Designing an antibody against ribonuclease P protein component 2

The target is ribonuclease P protein component 2 from Candidatus Aenigmatarchaeota archaeon: MKLKSMPSLRAKKRYVVFKLHTEDELSYANVRNAVYGSLEEWLGQKEMAVADVRLIQNLWNPKSHTGFIRCGHQHADAVSMGLALVHQIGDSKVAFQTVGVAGTIKSGKRKLEHARY

The starting antibody Fv, with heavy and light chains each numbered sequentially: VH: EVKLVESGEGLVKPGGSLKLSCAASGFTFRYFDMSWVRQTPEKRLDWVAYIKYNGSQKYYADTVKGRFTISRDNARNTLYLQMSSLKSEDTAMYYCTRDQGPDEGHGLDVWGTGTTVTVSS VL: DIVMTQSQKFMSTSVGDRVSVTCKASQNINNNLAWYQQKSGQSPKVVIYSASNRYSGVPDRFTGSGSGTDFTLTISNVQSEDLAEYFCHQSYSYPRTFGGGTKLEIK

Every structure and binding outcome here is a prediction from a computed model, not a measurement.

Step 1. The change is heavy Y to S at position 53. The tyrosine rests against target Y36 and hydrogen bonds to the backbone of target V53. Serine is predicted to diminish binding sharply, so the starting design remains the reference. The model cannot place the variant reliably, probably because serine is too small to cover the target's aromatic ring.

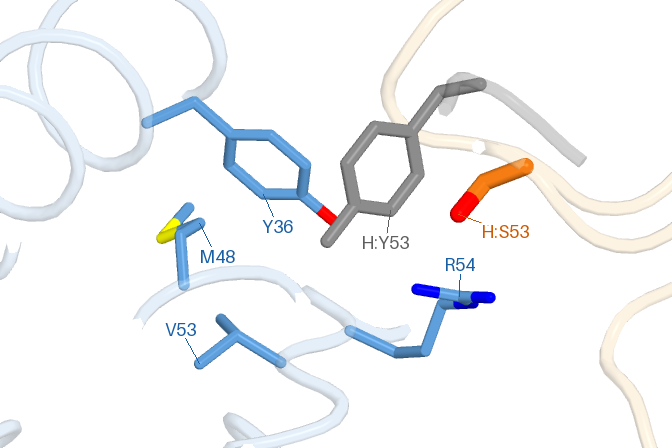
Heavy Y to S at position 53 near target Y36, M48, V53 and R54, with the old side chain gray, the new one orange and target residues blue. In every panel, a dashed line is a polar contact in that particular model; the text follows the consensus of the predictions, so the two can differ.

Step 2. Heavy Y to D at position 31, F to Y at 32 and G to S at 105 come with light S to G at 93. Heavy Y31 lies across target N33, Y36, G37 and E40, hydrogen bonding to E40 and, through its backbone, to target R32. Heavy F32 leans on target R32, heavy G105 grazes target N58, and light S93 has no lasting contact. The set is computed to be very unfavorable and is dropped. No dependable pose emerges. Replacing a broad ring with a negative charge beside target E40 is a plausible cause, though it is not tested alone.

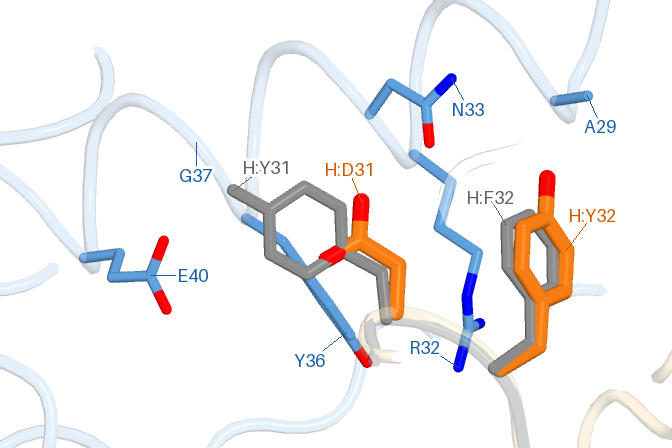
Heavy Y to D at position 31 and F to Y at 32, overlaid on the reference pose near target R32, N33, Y36 and E40.

Step 3. The heavy chain takes Y to W at position 31, K to R at 52, Q to S at 100 and E to D at 104. Heavy Y31 covers the helix around target Y36, and heavy K52 forms a salt bridge with target D52. Heavy Q100 hydrogen bonds to target Q57, while heavy E104 pairs with target R70 and bonds to target N58. This variant is more likely to bind, by the model, and becomes the reference.

The pose shifts. Heavy W31 covers the same helix and hydrogen bonds to target N33. Heavy R52 keeps the salt bridge while reaching target R54 and the V53 backbone, and heavy S100 keeps its hydrogen bond. Heavy D104 bonds to the backbone of target Q57 and N58, and heavy Q57 to target D52 and R54. These gains may outweigh losses that include the salt bridges to target R70, but no single change can take the credit.

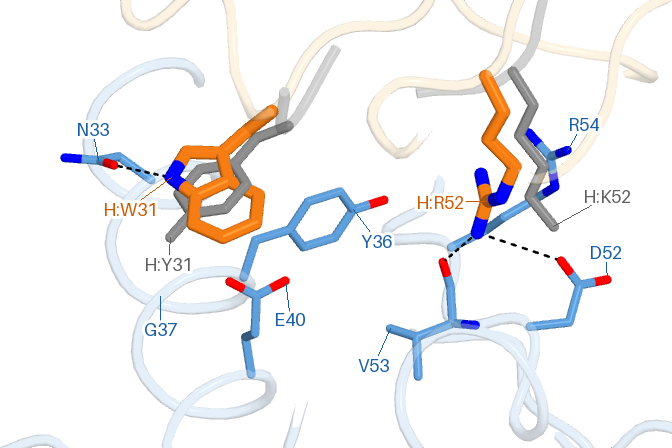
Heavy Y to W at position 31 and K to R at 52, with target N33, Y36, E40, D52, V53 and R54.

Step 4. Heavy R to S at position 30 replaces a residue that forms a salt bridge with target E40. By the model, the variant is far less likely to bind, and the arginine stays. The pose becomes uncertain, suggesting that this long, charged side chain helps anchor the loop.

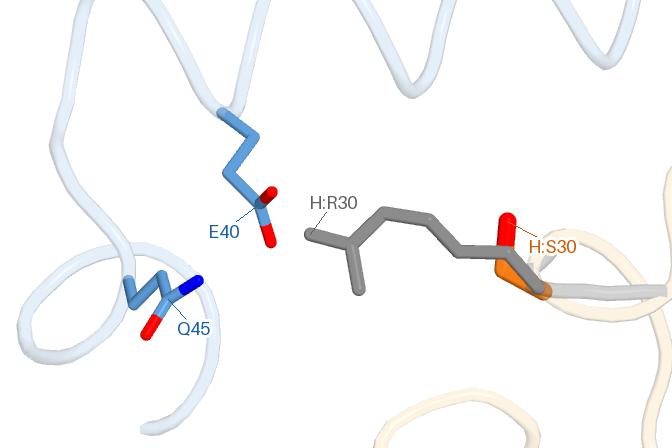
Heavy R to S at position 30, overlaid on the reference pose beside target E40 and Q45.

Step 5. Heavy S to I at position 56, G to E at 101 and P to T at 102 join light N to T at 31. Heavy P102 sits against target R54, while heavy S56, heavy G101 and light N31 only brush target A49, R54 and N58, respectively. Together they are predicted to diminish binding greatly, and none is kept. Heavy E101 does form salt bridges with target R54 and R70. However, the pose moves, heavy T102 leaves R54, and heavy Q57 and D104 lose hydrogen bonds. Losing glycine and proline may reshape the loop at a cost the new charge pairs cannot repay.

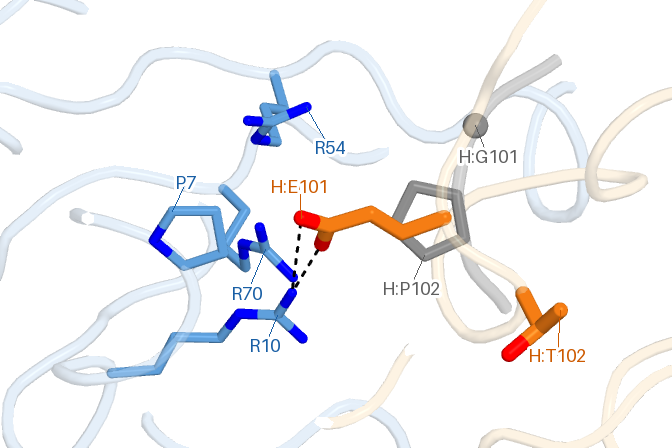
Heavy G to E at position 101 and P to T at 102, with target P7, R10, R54 and R70.

Step 6. The heavy changes are T to V at position 28, R to K at 30, Y to L at 53 and S to R at 100. The old residues meet target N33, E40, Y36 and Q57, respectively. The combination is computed to be unfavorable, leaving the reference unchanged. Heavy V28 and L53 preserve their packing, but heavy K30 does not hold target E40. Heavy R100 still bonds to target Q57 while bringing positive charge near target R32, and heavy D104 loses its bonds to the target backbone. Any of these drawbacks could contribute.

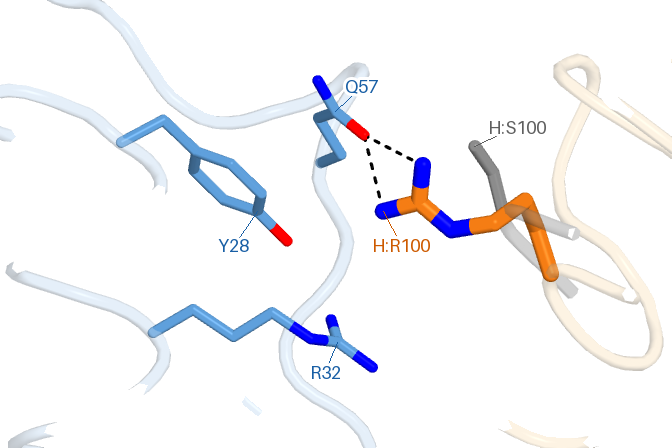
Heavy S to R at position 100, with target Y28, R32 and Q57.

Step 7. Heavy D to N at position 104 alters the residue that hydrogen bonds to the backbone of target Q57 and N58. The change is predicted to diminish binding and is set aside. Asparagine still touches target N58 but loses those bonds, perhaps because a charged carboxylate accepts them better than a neutral amide.

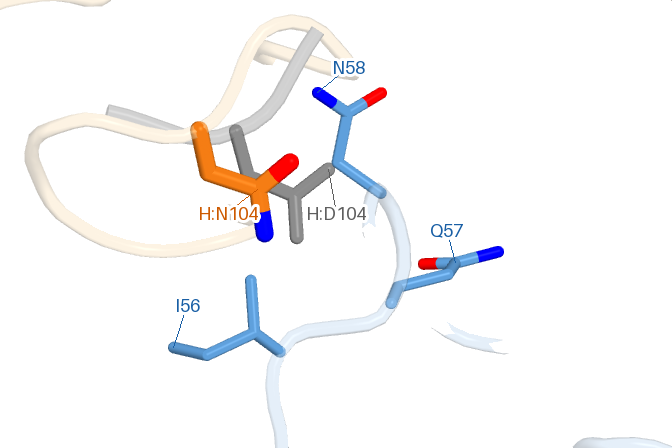
Heavy D to N at position 104, with target I56, Q57 and N58.

Step 8. Heavy Y to F at position 50 removes a hydroxyl that hydrogen bonds to target R54. Predicted binding is about the same, and the reference keeps tyrosine. Phenylalanine makes no persistent target contact, so the hydrogen bond appears to add little.

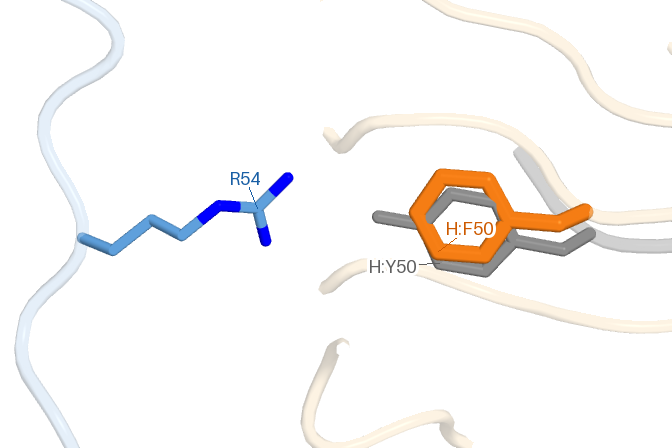
Heavy Y to F at position 50, beside target R54.

Step 9. Next is heavy H to F at position 106, where histidine lies against target Q57 and N58. This is predicted to boost binding strongly, and the variant becomes the reference. Phenylalanine touches the same residues, but its surroundings change. Heavy D103 regains a salt bridge with target R70, heavy D104 contacts target I56, and heavy D109 replaces S100 in bonding to target Q57. The larger, less polar ring may seat the whole loop better.

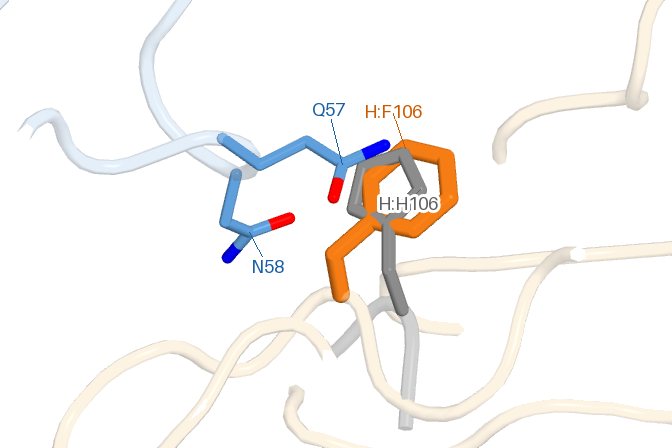
Heavy H to F at position 106, with target Q57 and N58.

Step 10. The heavy chain receives R to Y at position 30, R to L at 52, P to V at 102 and D to Q at 109. The arginines pair with target E40 and D52, the proline rests on target R54, and the aspartate bonds to target Q57. The result is much less likely to bind, by the model, and is discarded. With no reliable pose to inspect, the loss of the arginine salt bridges is only a likely explanation.

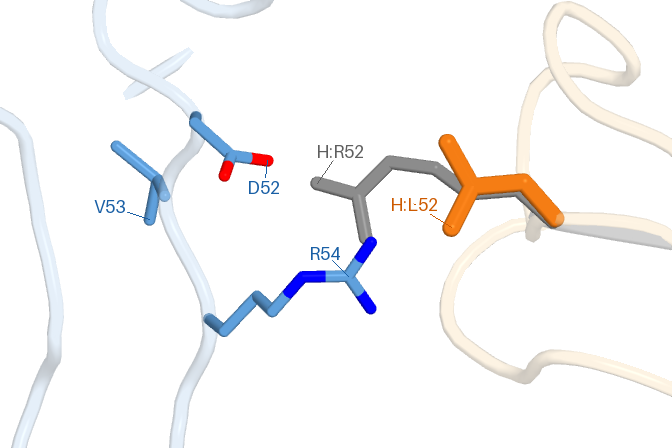
Heavy R to L at position 52, overlaid on the reference pose near target D52, V53 and R54.

Step 11. This step combines heavy T to H at position 28, R to N at 30, F to Y at 32 and Y to M at 53. Heavy T28 touches target N33, heavy R30 pairs with target E40, heavy F32 meets target A29 and R32, and heavy Y53 covers target Y36. The group is computed to be unfavorable, so the reference stands. Packing on target N33, R32 and Y36 survives, but the E40 salt bridge and the hydrogen bond from heavy D109 disappear, which may explain the decline.

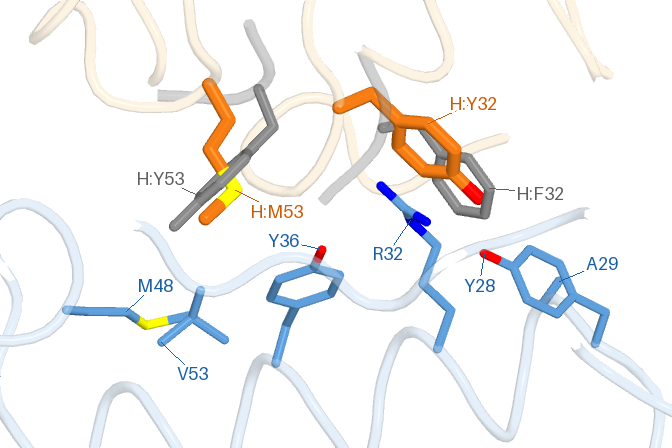
Heavy F to Y at position 32 and Y to M at 53, with target Y28, A29, R32, Y36, M48 and V53.

Step 12. Heavy F to Y at position 32 is tried alone, replacing the ring that touches target A29 and R32. It is computed to be favorable and enters the reference. Tyrosine stays against target R32, while heavy Y53 gains a hydrogen bond to target E40 and the backbone of heavy D103 gains one to target R70. The new hydroxyl shows no bond to the target, so the benefit may be indirect. The setbacks in steps 2 and 11 probably came from the accompanying changes.

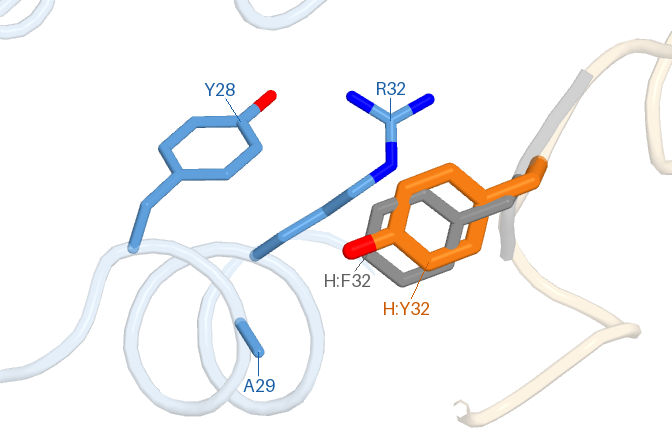
Heavy F to Y at position 32, with target Y28, A29 and R32.

Step 13. Heavy D to Y at position 33 replaces a salt bridge partner of target R54. Binding is predicted to diminish steeply, and aspartate is retained. The model finds no convincing pose, plausibly because tyrosine both removes the charge and crowds the site.

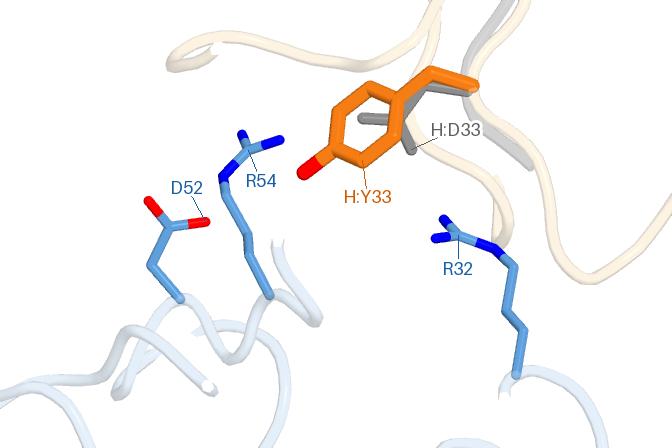
Heavy D to Y at position 33, overlaid on the reference pose near target R32, D52 and R54.

Step 14. Heavy F to Y at position 106 adds a hydroxyl to the ring lying on target Q57 and N58. The change is computed to be roughly neutral, so phenylalanine stays. Tyrosine makes the same contacts, suggesting that the ring matters more than its tip.

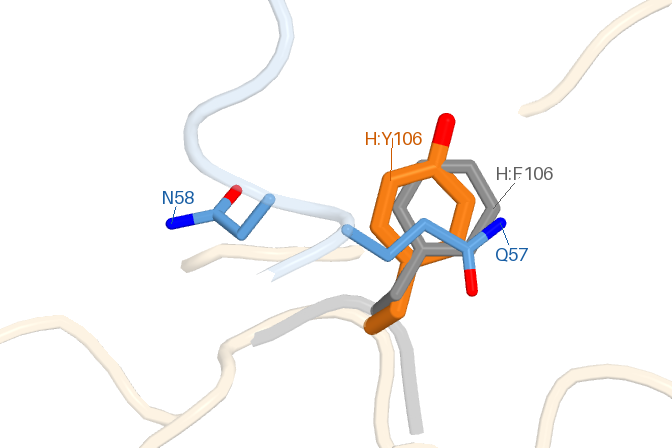
Heavy F to Y at position 106, with target Q57 and N58.

The best design comes from step 12 and is far more likely to bind than the start, by the model. It carries heavy W31, Y32, R52, S100, D104 and F106 with an unchanged light chain: VH: EVKLVESGEGLVKPGGSLKLSCAASGFTFRWYDMSWVRQTPEKRLDWVAYIRYNGSQKYYADTVKGRFTISRDNARNTLYLQMSSLKSEDTAMYYCTRDSGPDDGFGLDVWGTGTTVTVSS VL: DIVMTQSQKFMSTSVGDRVSVTCKASQNINNNLAWYQQKSGQSPKVVIYSASNRYSGVPDRFTGSGSGTDFTLTISNVQSEDLAEYFCHQSYSYPRTFGGGTKLEIK

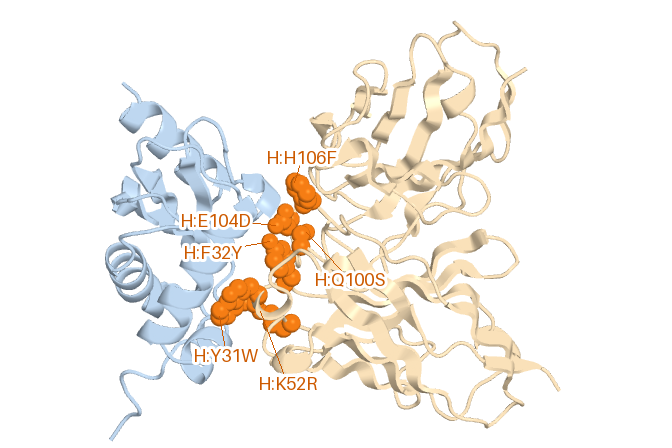
The final complex, with the target pale blue, the antibody pale orange and side chains that differ from the start shown as orange spheres.

For this target, the predictions favor an interface carried mostly by the heavy chain. The target helix from R32 to E40 suits aromatic residues, with tyrosine at heavy 32 and 53 and tryptophan at heavy 31, though the tryptophan was never tested alone. Charges should complement the target: arginine at heavy 30 for E40, arginine at heavy 52 for D52, and aspartate at heavy 33 for R54 and at heavy 103 for R70. Target Q57 and N58 suit aspartate at heavy 104 and phenylalanine or tyrosine at heavy 106.

The predictions argue against serine at heavy 30 or 53, tyrosine at heavy 33 and asparagine at heavy 104. They also suggest caution with changes around heavy G101 and P102, where new salt bridges came with a shifted pose and much weaker predicted binding.